# Editing a minibinder against an LprI family protein

The target was a lysozyme inhibitor LprI family protein from an unclassified Microcoleus, possibly one domain of it.

Target sequence: MAQQLNCDRPQGDVEVRACIRLRYELADKRLNDVYKQLIAKLSKEEKALLSESQLGWIKVRDNTCEFEVYRNRGGTGYQGFLNECLERMTKQRTAELEKYFKER

Starting binder: MKKREIPTKEDEKLAKKALKYVKEGEMTKAYYIYKALLASEGKKYADALTEVMNKQPLFTVEERWEKVLELIAQ

The two are predicted to dock like this:
Amino acid sequence: MAQQLNCDRPQGDVEVRACIRLRYELADKRLNDVYKQLIAKLSKEEKALLSESQLGWIKVRDNTCEFEVYRNRGGTGYQGFLNECLERMTKQRTAELEKYFKER
Amino acid sequence: MKKREIPTKEDEKLAKKALKYVKEGEMTKAYYIYKALLASEGKKYADALTEVMNKQPLFTVEERWEKVLELIAQ
């Protein structure tokens, strides 16, 4: 089945929301790529610290975004708002990990 | 749902997938598997899983998932 999602010009609310979800998914993939690169450079002790930090951060991201968009629960825009929050926080974390990577 | 102390074959499948995700750096996907395993009806299993995943600083997250698979295999 052709996916046929063009996020330069999404058509209608369904495609707009799908594109917002895709932006978050791509941000999460980039974060995971940067995390993998950074982990590979670390000692065992540093790996333990960073991996635990990453698990904790994912919990913070998810809970913070659910809190931020809570008033929109049940509405048609809810998933879009949630994914936009997730994308924003994920990009911020990626920038933090890229800084660690450059400094090592 | 019945009370179980012993993980199921589905739990084993999920834990193997979580370990694969951790090795690939896919930490969000691994985290969601952890949440799914915690939601199991077996409180004693869920408590043991929590203990393995909270051991710091001795284990990396990858090592903790390896230990989870050992728990499931018994």

Nothing was measured: all structures were computed, and each effect was judged by how the predicted interface scored.

## Design 1: E24M, E26L, Y32G, V61L

E24M, E26L, Y32G and V61L were predicted to be highly damaging, leaving no reliable pose. Binder E26 had hydrogen-bonded to target N32, binder Y32 to target D62, and binder V61's backbone to target S51. Leucine and glycine cannot supply the first two side-chain bonds, a possible cause.

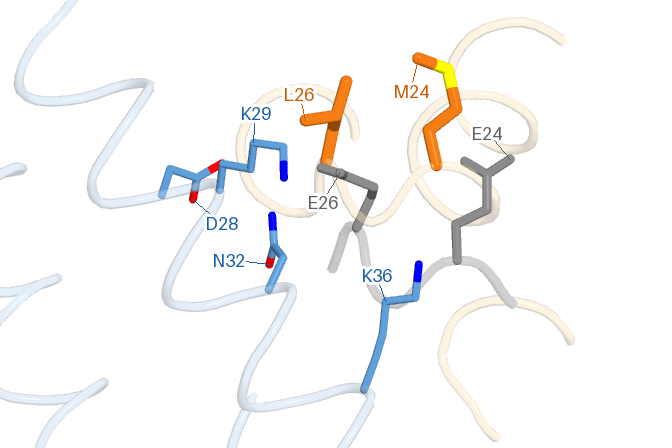
E26L and E24M beside target D28, K29, N32 and K36, with old side chains gray, new ones orange and target residues blue. Only one of the repeated predictions is pictured each time, with dashes for its possible hydrogen bonds; the text counts only contacts that most of the models share.

## Design 2: K16R, L69K

K16R with L69K was superior by the score and became the parent sequence. Neither position held a steady target contact, so any effect was probably indirect. Binder E26 traded its bond to target N32 and its proximity to like-charged D28 for a salt bridge with K36. Binder M27 gained a backbone bond to target N32, while binder T28 lost its bond to target R61.

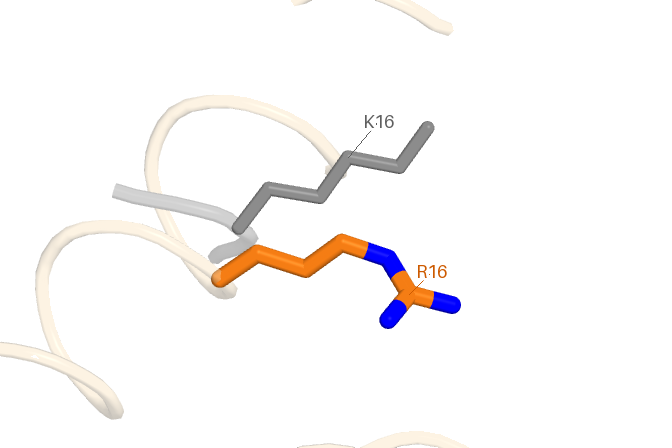
K16R, with the old binder overlaid on the new pose.

## Design 3: E24D, E26R, Y31F

E24D, E26R and Y31F were predicted to diminish binding sharply, and no dependable pose emerged. Arginine replaced the acid paired with target K36, plausibly turning attraction into repulsion. Binder Y31, which had rested against target I58 and K59, also lost its hydroxyl.

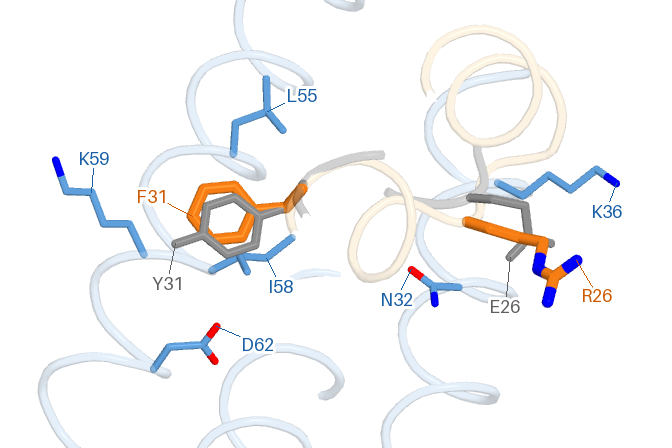
Y31F and E26R near target N32, K36, L55, I58, K59 and D62.

## Design 4: G25T, E26D, M27Q, N54H

With G25T, E26D, M27Q and N54H, the binder was predicted to bind far more weakly, its placement uncertain. Binder M27 had nestled against target Y35, S51, Q54 and L55, a partly hydrophobic patch that may suit glutamine poorly. The shorter aspartate might also have struggled to reach target K36.

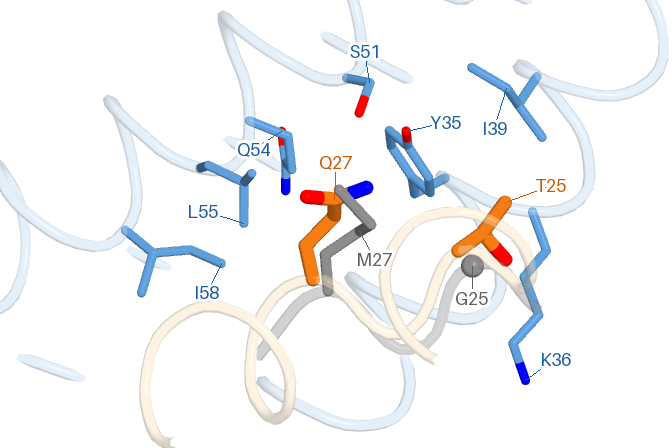
M27Q and G25T overlaid on the earlier pose, near target Y35, K36, I39, Q54 and L55.

## Design 5: M27A, Y32N, K55M

M27A, Y32N and K55M proved far inferior by the score, with no trustworthy pose. Alanine removed most of the methionine's packing surface, and asparagine was probably too short to reproduce binder Y32's bonds to target R61 and D62.

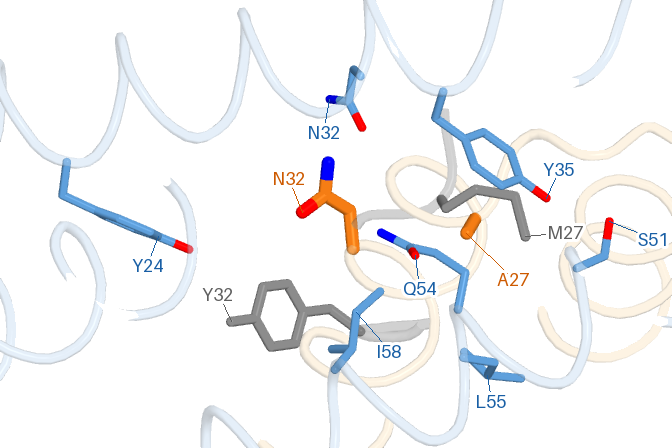
M27A and Y32N near target Y24, N32, Y35, Q54 and L55.

## Design 6: I6K, K23E

I6K and K23E were predicted to be tolerated, without improving on the parent sequence, which stayed. Neither position engaged the target steadily, though binder L58 gained packing against target K44.

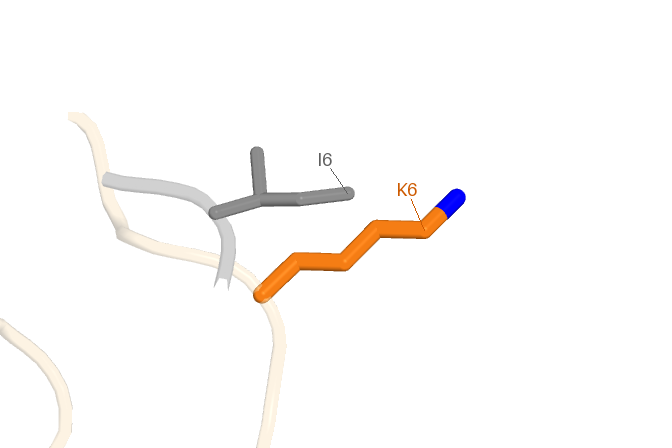
I6K, with the old binder overlaid on the new pose.

## Design 7: E26Q, T28N

E26Q plus T28N was predicted to be severely damaging, and the pose became unreliable. Glutamine removed the charge facing target K36. Binder T28 had hydrogen-bonded to target D28 and N32, an arrangement that asparagine's different shape may not fit.

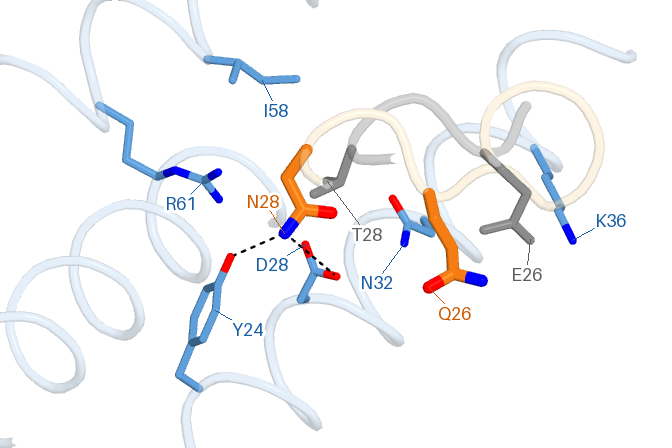
T28N and E26Q near target D28, N32, K36 and R61.

## Design 8: K2E, L19F, K23E

K2E, L19F and K23E were predicted to boost binding greatly, giving the next parent sequence. None made a steady target contact. Binder L58 again packed against target K44, but that contact and K23E had both appeared in design 6 without benefit, so the contacts did not explain the gain.

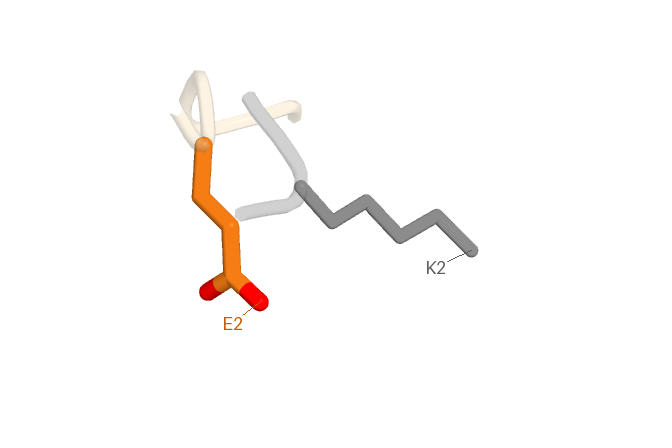
K2E, with no target residue close enough to draw.

## Design 9: L38I, S40K

L38I and S40K left the score about level and were not adopted. Both lay in the binder's second helix, without lasting target contacts. Binder E26 came near like-charged target D33, at no evident cost.

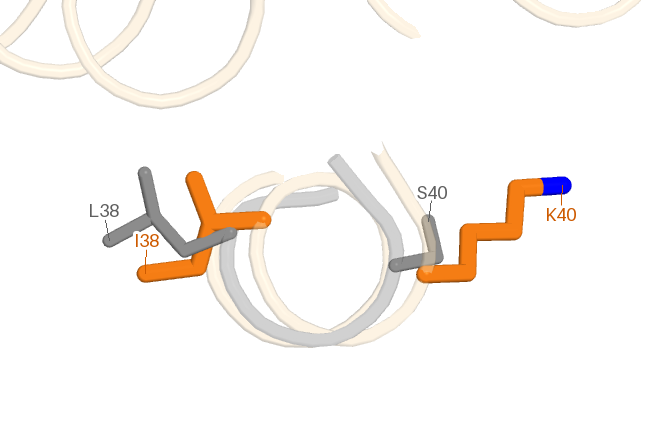
L38I and S40K, with no target residue in range.

## Design 10: K9E, L14E, S40K, E41L

The set K9E, L14E, S40K and E41L was predicted to be advantageous and was carried forward. No edited residue touched the target consistently, and binder P57 lost its packing on target A48, leaving the improvement unexplained.

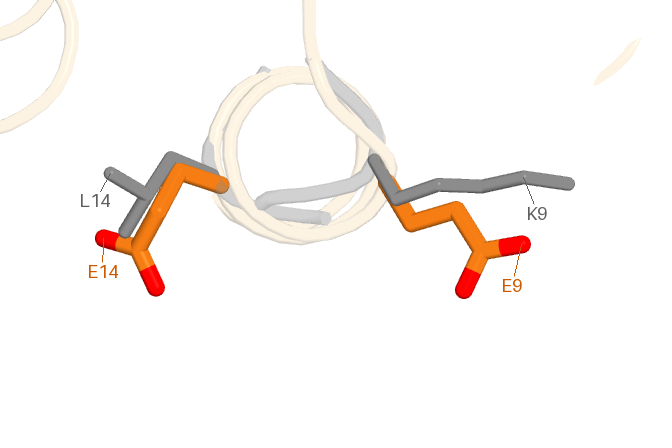
K9E and L14E, with no target residue nearby.

## Design 11: T28H, Y31R, N54A, P57L

T28H, Y31R, N54A and P57L were predicted to diminish binding drastically, with no credible pose. All four replaced contacting residues. Histidine may have crowded target D28 and N32, and arginine put a positive charge where tyrosine had met target K59. Binder N54 and P57 had leaned on target E52 and K47, respectively.

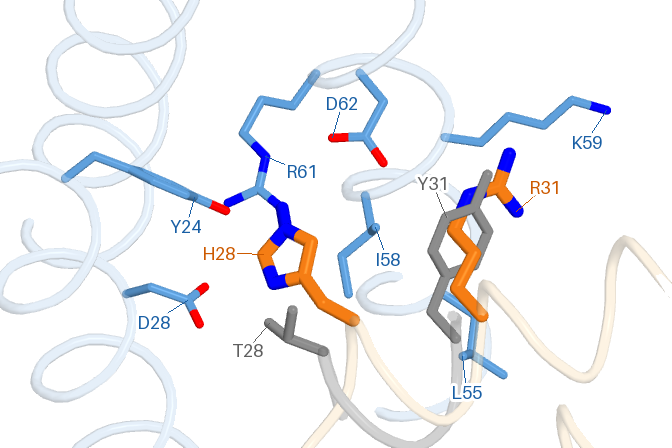
T28H and Y31R near target D28, I58, K59, R61 and D62.

## Design 12: V22A, Y31E, Y32K, Q56F

The binder carrying V22A, Y31E, Y32K and Q56F was predicted to bind much more weakly. Its E31 packed against target L55 and I58 but brought a negative charge near D62. Its K32 kept none of tyrosine's bonds to target R61 and D62, suggesting that an opposite charge alone was no substitute.

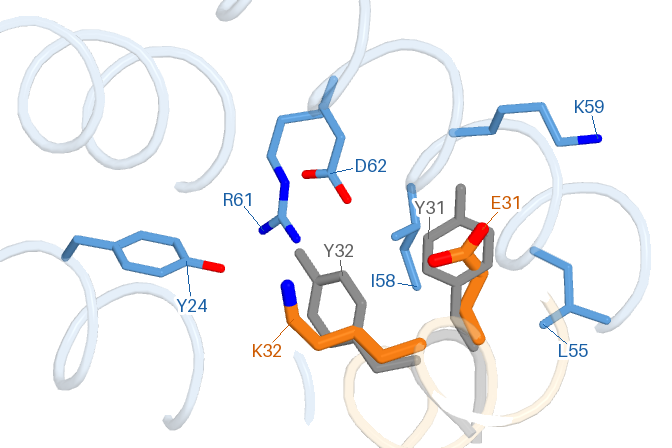
Y31E and Y32K near target L55, I58, K59, R61 and D62.

## Design 13: I6E, K20Q

I6E and K20Q were predicted to be neutral, so the parent sequence stood. Neither position had a stable target contact before or after.

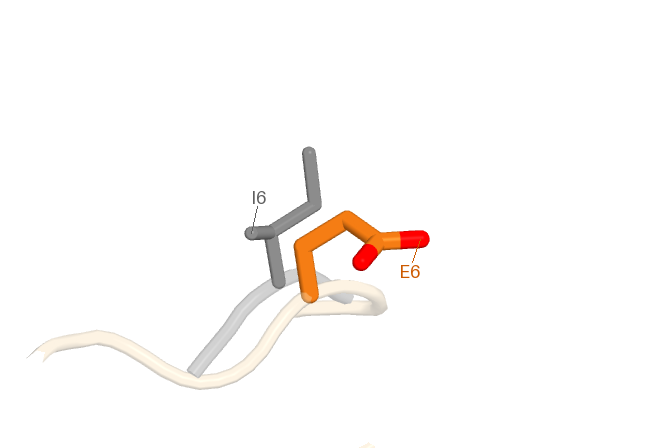
I6E, with no target residue close enough to draw.

## Design 14: M27F, Y31A, M53R, Q56H

By the score, M27F, Y31A, M53R and Q56H were markedly inferior. Binder F27 kept methionine's packing partners and added target I58, but backbone bonds from binder positions 27 and 28 to target N32 disappeared. Binder A31 only grazed target I58, and binder R53 only grazed target L55. Lost hydrophobic packing and hydrogen bonds probably outweighed the new contacts.

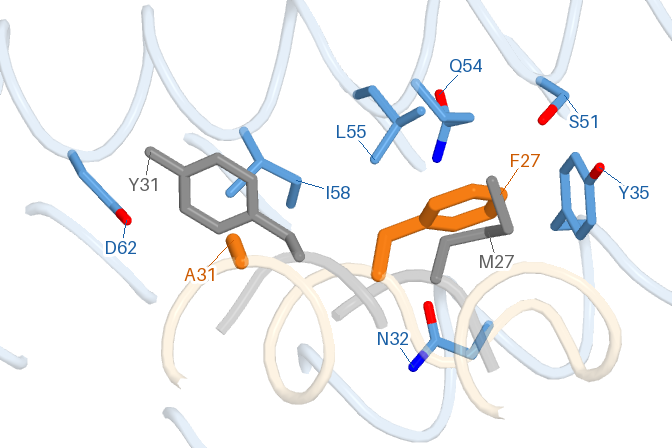
M27F and Y31A near target N32, Y35, Q54, L55 and I58.

## Design 15: Y45I, R64S

With Y45I and R64S, the binder was predicted to bind more tightly and became the parent sequence. Binder R64 had formed a salt bridge with target E52 at the start, but by now neither position made a steady contact. Binder P57 and L58 gained packing on target A48, and L58 a backbone bond to target K44, suggesting that the third helix sat more snugly.

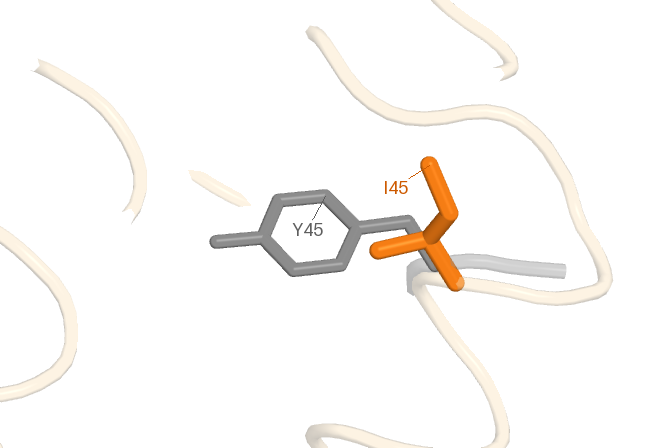
Y45I, with no target residue in range.

## Design 16: V22S, M27I, L58K

V22S, M27I and L58K were predicted to be strongly damaging. Branched isoleucine kept most of methionine's contacts but missed target S51. Binder K58 formed a salt bridge with target E45 while losing both the packing and the backbone bond to target K44, apparently a poor exchange.

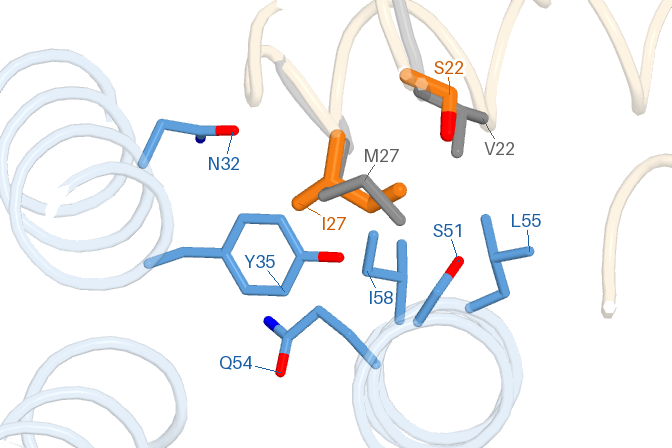
M27I and V22S near target N32, Y35, S51, Q54 and L55.

## Design 17: E24D, E26Q, Y32W, L58Y

E24D, E26Q, Y32W and L58Y were inferior by the score. Binder Q26 lost the salt bridge to target K36, and binder W32 bonded to target D62 but no longer R61. Binder Y58 preserved leucine's packing without its backbone bond. E26Q retained a pose here, hinting that T28N contributed to design 7's collapse, although the parent sequences differed.

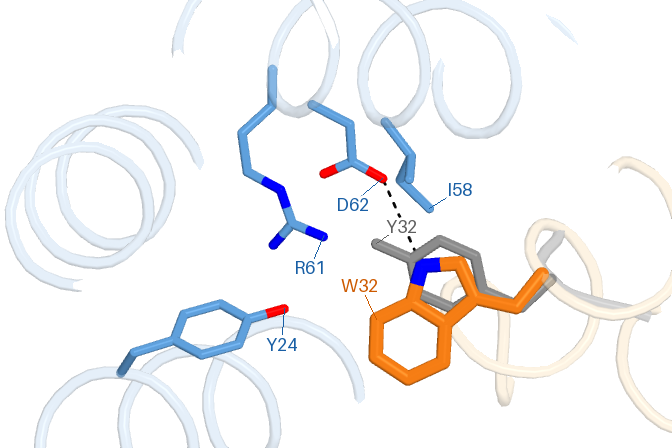
Y32W near target Y24, I58, R61 and D62.

## What the predictions favor

Design 15 was the best overall, far superior to the start by the score, with a confidently predicted interface. It combined the edits of designs 2, 8, 10 and 15.

Final binder: MEKREIPTEEDEKEARKAFKYVEEGEMTKAYYIYKALLAKLGKKIADALTEVMNKQPLFTVEESWEKVKELIAQ

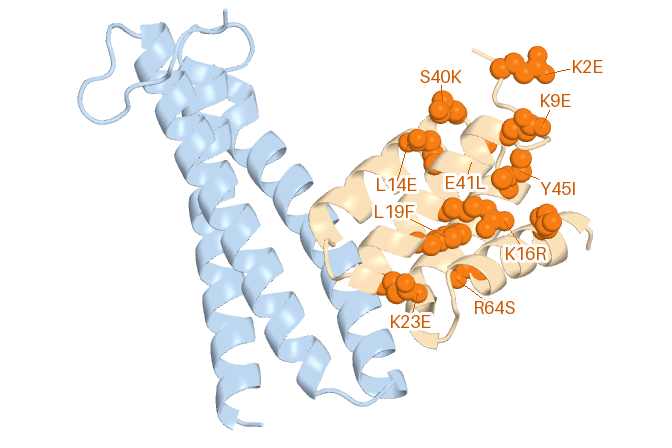
The final complex, with the target pale blue, the binder pale orange and side chains differing from the start as orange spheres.

Every retained edit fell at a position then lacking steady target contact. Edits came in groups, so individual preferences remain inferences.

The predictions favor a conserved binder core: glutamate at 26 for target K36, flexible, hydrophobic methionine at 27 for target Y35, S51, Q54 and L55, and small, hydroxyl-bearing threonine at 28 for target D28 and N32. They favor tyrosine at 31 to cover target I58 and K59, and at 32 to hydrogen-bond with target R61 and D62. In the binder's third helix, M53, N54, P57 and L58 supply packing along target K44 to L55, with L58 adding a backbone bond.

They argue against removing or reversing the charge at binder position 26, reshaping 27 or 28, shrinking either tyrosine, or placing charged side chains at 31, 32, 53 or 58.